The target is a YCII-related domain-containing protein from Gammaproteobacteria.

Target sequence: MPQYLITIFRSQGFDPARSVDAAMSQAIDVLNQEMIDAGIRIYVGGLMPPATARSIRCGDDGTITPATGTYLATNEYIDGLWVIEAADADVAEAWGRKAALACRASVEVRPFYI

Starting minibinder sequence: MSEEEVIKKVKEFVEEKVEVFADPDDPEEVEFLKKIGKKLGEEFLKELKKAKNEEELEEIYTTQEQIVVFMLMAFANEFRFEKRKRER

The two are predicted to dock like this:
Amino acid sequence: MPQYLITIFRSQGFDPARSVDAAMSQAIDVLNQEMIDAGIRIYVGGLMPPATARSIRCGDDGTITPATGTYLATNEYIDGLWVIEAADADVAEAWGRKAALACRASVEVRPFYI
Amino acid sequence: MSEEEVIKKVKEFVEEKVEVFADPDDPEEVEFLKKIGKKLGEEFLKELKKAKNEEELEEIYTTQEQIVVFMLMAFANEFRFEKRKRER
């Protein structure tokens, strides 16, 4: 069955100390259990804060430049992910909508090649 | 702020977040999250000692607050998942 990546994005103004509450935790727990019960959850992971990231740029000439922080210095960053199985993109998108609501966050749903 | 005041503030923050995520009707979960919280608080304080200036201190403090929240939520959910799995 095809696999899909669901990525959870947060904005730089996101403050977990004030925004992550018991209701969000419960909604995520419920969604994870639904995915397990449906037999489609391959992996789930939350990521440490973006300040803990290490990025490595590879230049056109093969030069390696390490840096602290996320690779793209944009308003949004990846906060977590699921890998799921779904029959098609419409099914995967439906799971993605549930993930966005549970996390109160924007998501991207993208198929794997294999 | 004195070292003693920082220690108290970190401890109070961690205890507050244990209460947010732990089910108060499950004493085993409460005890488990208190143990996790204690370790997270110790690491929080250890990281703060690495700051070389006020700007680094603020950055570390904010990062550690986020780590405490995400880790306590993650462990609470894992505890509940494992408990449900054992009871089936």

All structures and effects described here are predictions from modelling, and none has been checked in the laboratory.

## Step 1: positions 70 and 71

The binder replacements F70L and M71Q, written F70->L/M71->Q, score far above the starting design. Both lie in binder helix 3. F70 rests against target F14, P16 and V20, whereas the smaller L70 lies against target P16 and P49. Q71 packs against target M48, which M71 only grazes.

Elsewhere, binder E65 gains a salt bridge to target R18, binder Q66 a hydrogen bond to target D15, and binder N77 one to the backbone of target S25, while a few packing contacts lapse. The helix may be seating differently, but neither replacement can be credited alone. The pair is carried forward as the working design.

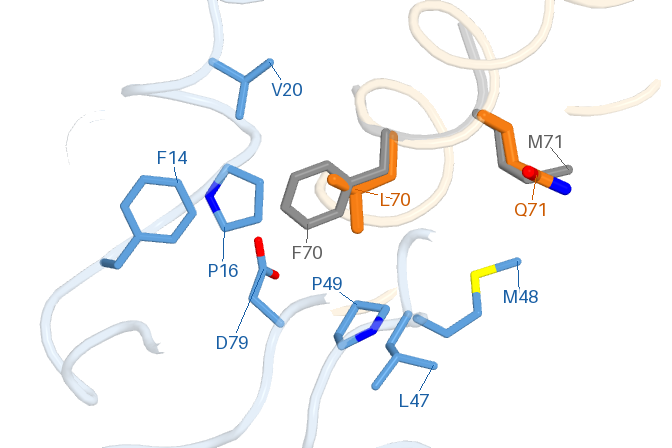
F70->L/M71->Q near target F14, P16, V20, M48 and P49, with old side chains in gray, new ones in orange and target residues in blue. Throughout, dashed lines are the polar contacts of just the one model drawn; only those that persist from model to model count as bonds in the text.

## Step 2: position 76

A76->M scores far below the working design and is dropped. In helix 3, A76 has no stable contact with the target, and methionine only brushes target S25. Binder N77 loses its hold on target D29 and on the backbone of target S25, and binder Q66 its bond to target D15. In these surroundings, the longer side chain seems to disturb more than it adds.

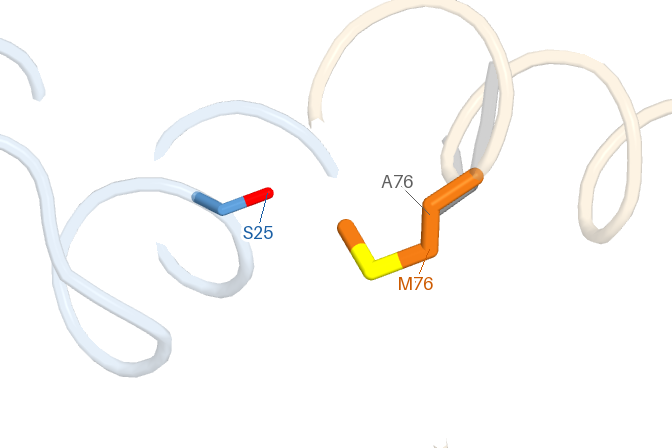
A76->M beside target S25.

## Step 3: positions 6, 76 and 81

V6->I/A76->M/F81->R also falls far below the working design, and the model cannot place this binder reliably. V6, in helix 1, has no lasting target contact, but F81, in helix 3, packs against target I36. A charged arginine may suit that nonpolar partner poorly, although A76->M is already costly by itself. None is kept.

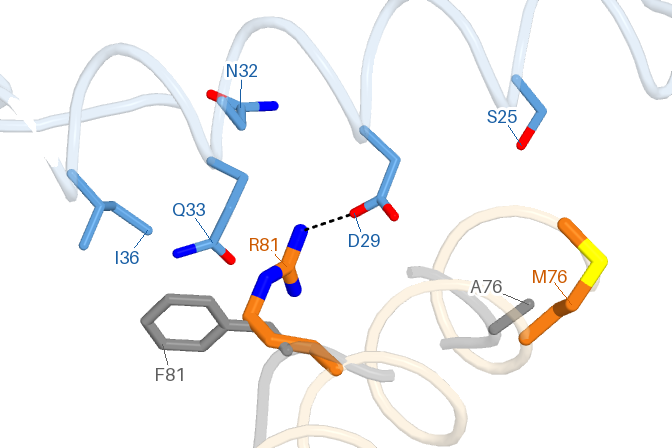
F81->R and A76->M with target S25, D29, N32, Q33 and I36.

## Step 4: position 25

D25->E scores about level with the working design, which stays as it is. This binder loop position makes no persistent target contact with either acid, so an extra methylene at the same charge has little to influence.

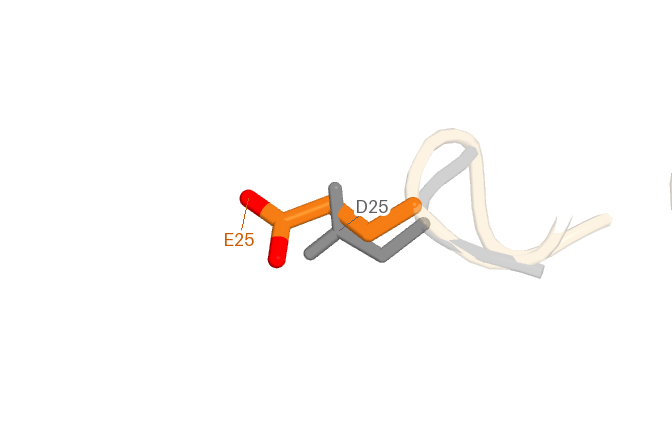
D25->E, with no target residue near enough to be drawn.

## Step 5: positions 73 and 76

With M73->A/A76->M, the binder scores below the working design, and the pair is set aside. M73, in helix 3, packs against target V20 and S25; A73 instead makes a backbone hydrogen bond to that serine. M76 skims target A22, S25 and Q26, and binder F21 shifts from target S25 to A22. The drop is smaller than for A76->M alone, suggesting that trimming position 73 helps accommodate a methionine one turn away.

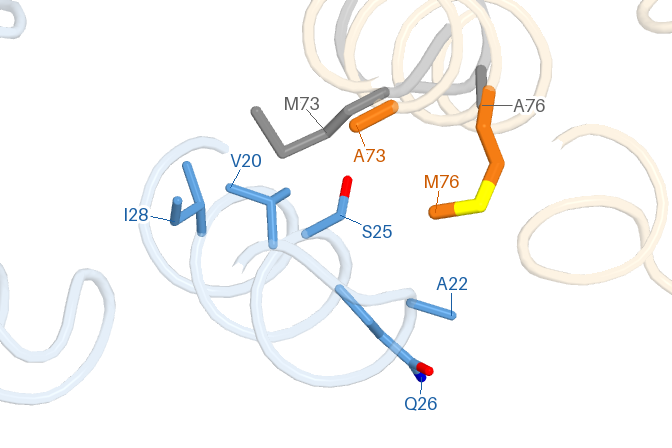
M73->A/A76->M among target V20, A22, S25, Q26 and I28.

## Step 6: positions 73, 76 and 81

M73->A/A76->M/F81->R scores far below the working design and is discarded. Its placement on the target is uncertain, so new contacts cannot be read. It differs from the previous variant only by F81->R, which points to the value of a nonpolar side chain facing target I36.

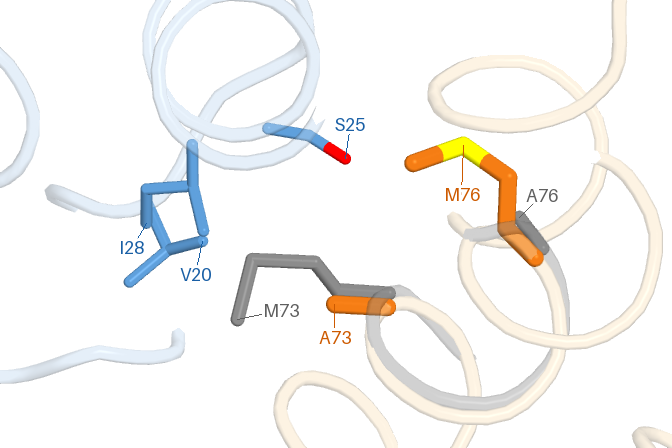
M73->A and A76->M, with the variant laid onto the earlier design's pose, near target V20, S25 and I28.

## Step 7: position 77

N77->R lands far below the working design and is not retained. N77, in helix 3, hydrogen-bonds to target S25, including its backbone, and packs against target D29. Arginine gives up those hydrogen bonds for a salt bridge to the aspartate. Binder R80 also pairs with target D29, while binder R84 loses its own bridge there. The arginines may be competing for one carboxylate, and the new charge pairs apparently fail to repay the lost bonds.

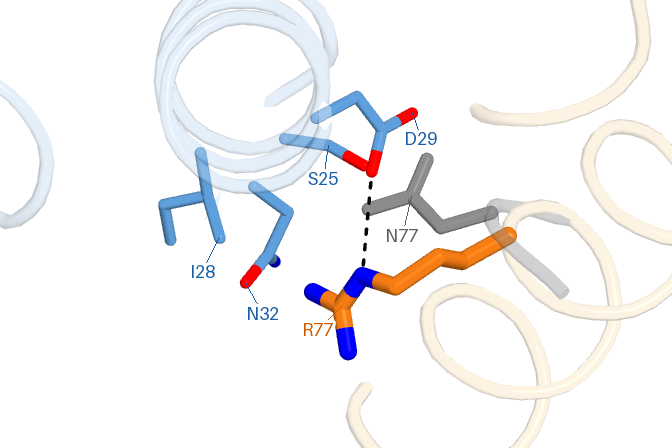
N77->R with target S25, I28, D29 and N32.

## Step 8: positions 20, 73 and 77

V20->A/M73->A/N77->R scores above the working design and takes its place. R77 now hydrogen-bonds to target S25 and lies along target S25, I28 and D29, using both its polar tip and its aliphatic stem. A73 only lightly touches target V20 and S25, where M73 packs firmly. In helix 1, binder position 20 grazes target A22 before and after, and binder F21 gains packing against that alanine.

The same arginine is costly alone, so its surroundings matter. The smaller side chains plausibly give it room to settle, though their separate shares are unknown.

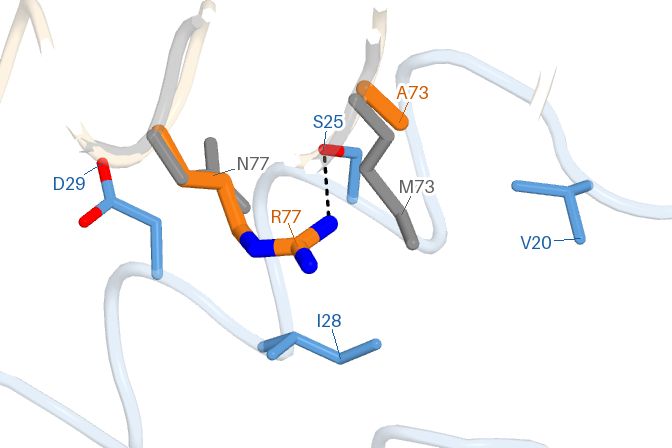
N77->R and M73->A against target V20, S25, I28 and D29.

## Step 9: a larger ring at position 21

F21->W scores far below the new working design, so phenylalanine stays. Both rings reach from helix 1 to target V20, D21, A22 and S25. The losses are farther away: binder R77 leaves target I28 and D29, and binder R84 loses its hydrogen bond to target Q33. The bulkier indole may shift the binder enough to loosen helix 3.

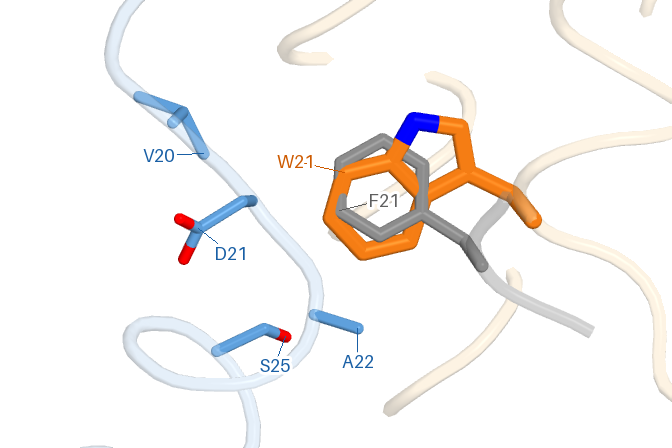
F21->W beside target V20, D21, A22 and S25.

## Step 10: a branched side chain at position 21

F21->V likewise ends far below the working design and is dropped. No dependable complex emerges. Valine is probably too short to cover target V20 through S25 as phenylalanine does. Together with the tryptophan result, this suggests a narrow size preference.

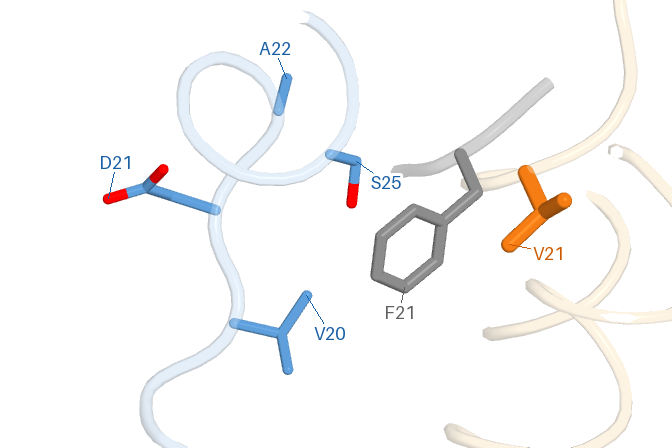
F21->V with target V20, D21, A22 and S25.

## Step 11: position 69

For V69->Y, the score is far below the working design, and valine remains. V69, in helix 3, nestles against target P16, A17 and V20, a patch of small nonpolar side chains. Tyrosine may be too large for it, though the docking is too uncertain to show a clash.

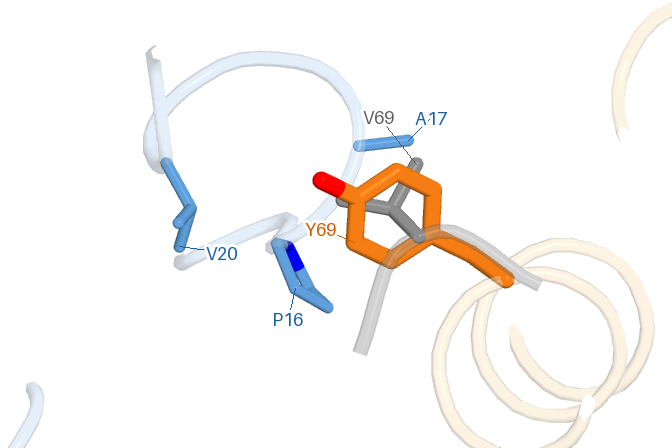
V69->Y facing target P16, A17 and V20.

## Step 12: positions 67 and 84

I67->G/R84->E scores far below the working design, yields no trustworthy placement and is discarded. Glycine removes the side chain that packs against target M48 and P49, and tends to destabilize helices. Farther along helix 3, R84 forms a salt bridge with target D29 and a hydrogen bond with target Q33; glutamate would put like charges together. Either replacement could be responsible.

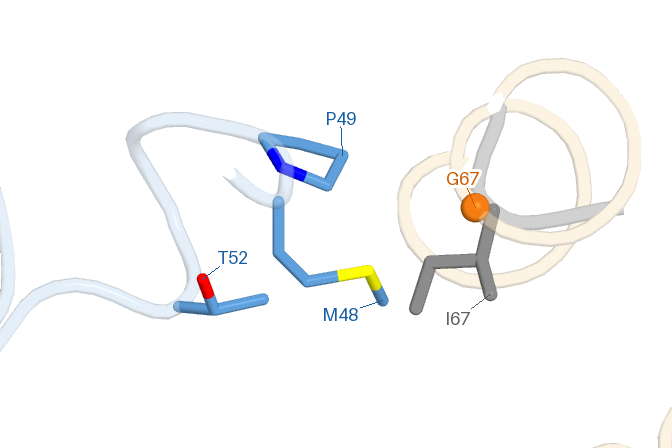
I67->G near target M48, P49 and T52.

## Step 13: positions 21, 73 and 84

F21->W/A73->H/R84->H comes in far below the working design and is not kept. The model leaves the binder's position unresolved. Tryptophan is already unfavorable alone, so little can be concluded about the histidines. One could crowd target V20 and S25, and the other, shorter than arginine and mostly neutral, would be a weaker partner for target D29.

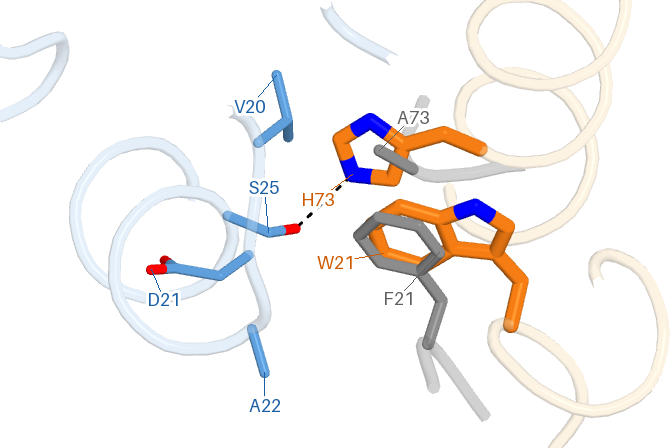
F21->W and A73->H with target V20, D21, A22 and S25.

## Step 14: position 76

A76->M scores above the working design and is carried forward. Where alanine makes no sustained contact, methionine now packs against target S25 and Q26. Binder R80 gains a hydrogen bond to target Q26, while binder F21 lets go of target S25.

This is the replacement that scores far below its parent in step 2, but the binder now carries A20, A73 and R77. Since A73 without the other two does not suffice in step 5, the benefit seems to depend on the wider rearrangement around target S25.

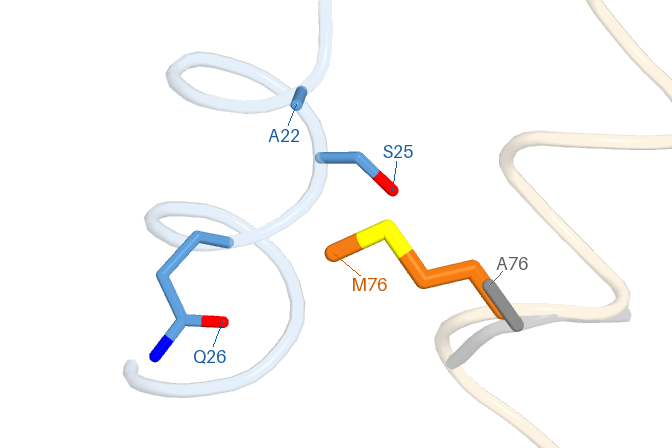
A76->M beside target A22, S25 and Q26.

## Step 15: positions 67, 80 and 81

I67->V/R80->L/F81->H scores far below the working design, and all three are dropped. V67 keeps the packing against target M48 and P49. L80 rests against target D29 but cannot reproduce the arginine's hydrogen bond to target Q26. H81 merely grazes target Q33 and I36, where phenylalanine packs against the isoleucine. Binder Q66 also loses target D15, and binder M76 loses target S25. The weakening is spread along helix 3, with no single cause isolated.

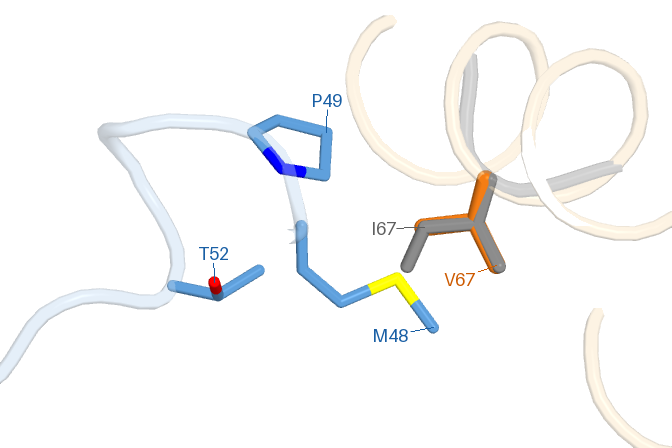
I67->V with target M48, P49 and T52.

## Step 16: positions 21, 69 and 88

The combination F21->M/V69->I/R88->L scores far below the working design and is abandoned. No convincing binding mode is found. It removes the ring lying against target V20, D21 and A22, adds bulk beside target P16 and A17, and eliminates the salt bridge from the binder's terminal R88 to target D37. Any of these could contribute.

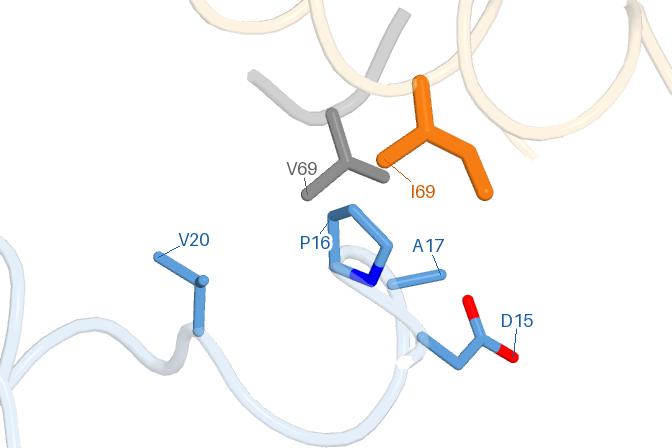
V69->I near target D15, P16, A17 and V20.

## Step 17: positions 67 and 77

I67->A/R77->H places far below the working design, which is unchanged. The modelled arrangement is unreliable. Alanine probably offers little surface to target M48 and P49, and histidine lacks the long stem that arginine lays along target S25, I28 and D29, but the two effects cannot be separated.

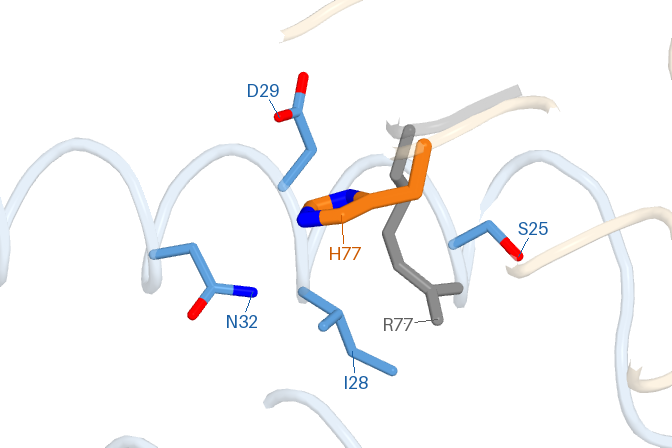
R77->H with target S25, I28, D29 and N32.

## Step 18: position 70

L70->A scores far below the working design, so leucine is retained. L70 packs against target P16 and P49, whereas alanine holds no regular contact, and binder Q66 loses its hydrogen bond to target D15. This single replacement suggests that nonpolar bulk reaching both prolines helps support the neighboring polar contact.

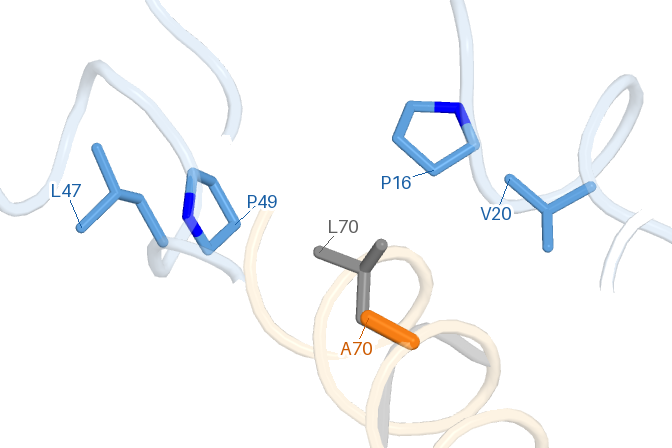
L70->A among target P16, V20, L47 and P49.

## Step 19: positions 65 and 84

E65->D/R84->Q scores far below the working design and is not adopted. The binder cannot be positioned with confidence. E65, in helix 3, by now only brushes target A17, so contacts say little about shortening it. Glutamine at 84 could still form hydrogen bonds, but no salt bridge to target D29. That loss is a plausible cause, though it is not tested alone.

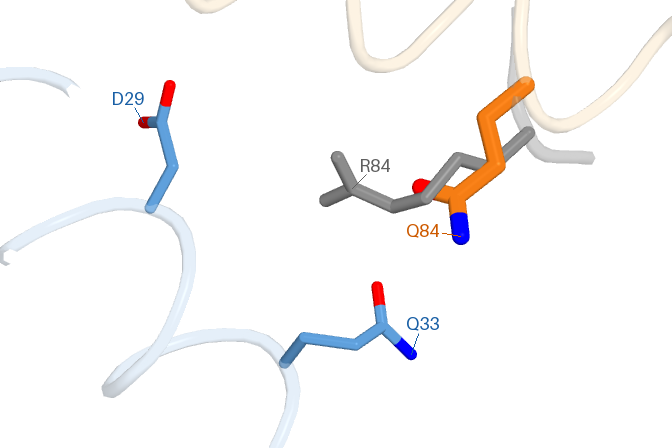
R84->Q beside target D29 and Q33.

## What the target asks of a binder

The best design is the one from step 14, carrying V20->A/F70->L/M71->Q/M73->A/A76->M/N77->R. It scores far above the start, and its interface is predicted with confidence.

Final sequence: MSEEEVIKKVKEFVEEKVEAFADPDDPEEVEFLKKIGKKLGEEFLKELKKAKNEEELEEIYTTQEQIVVLQLAAFMREFRFEKRKRER

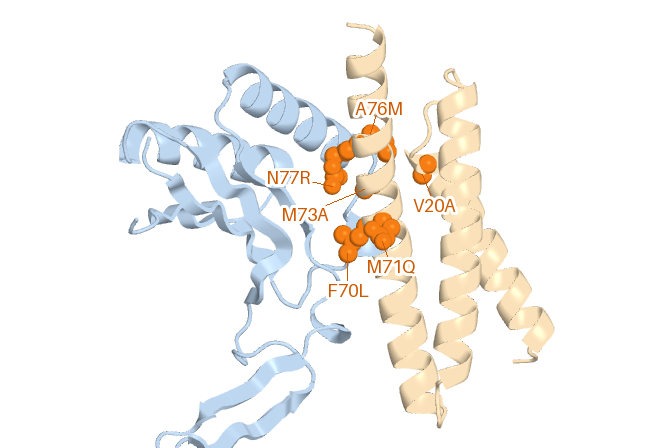
The whole final complex, with the target in pale blue, the binder in pale orange and side chains that differ from the start as orange spheres.

The predictions favor an interface carried mainly by binder helix 3. At one end, fitted nonpolar side chains, V69, I67 and L70, cover target P16, A17, V20, M48 and P49. Binder T63 and Q71 add packing, and binder Q66 hydrogen-bonds to target D15. From helix 1, K17 bonds to the backbone of target A17, and F21 supplies a ring of suitable size against target V20, D21 and A22.

Around target S25, the models prefer a combination: alanines at binder positions 20 and 73, with the long M76 and R77. Beyond it, they favor binder F81 against target I36, and arginines at 80, 84 and 88 facing target Q26, D29 and Q33, and D37, respectively. The support for these arginines comes from contacts and combined replacements only.

The predictions argue against tryptophan or valine at binder position 21, tyrosine at 69, alanine at 70 and arginine at 81 and, less directly, against shrinking 67 or removing the positive charge at 84. They also disfavor introducing M76 or R77 alone into the earlier surroundings, since each helps only once its neighbors have changed.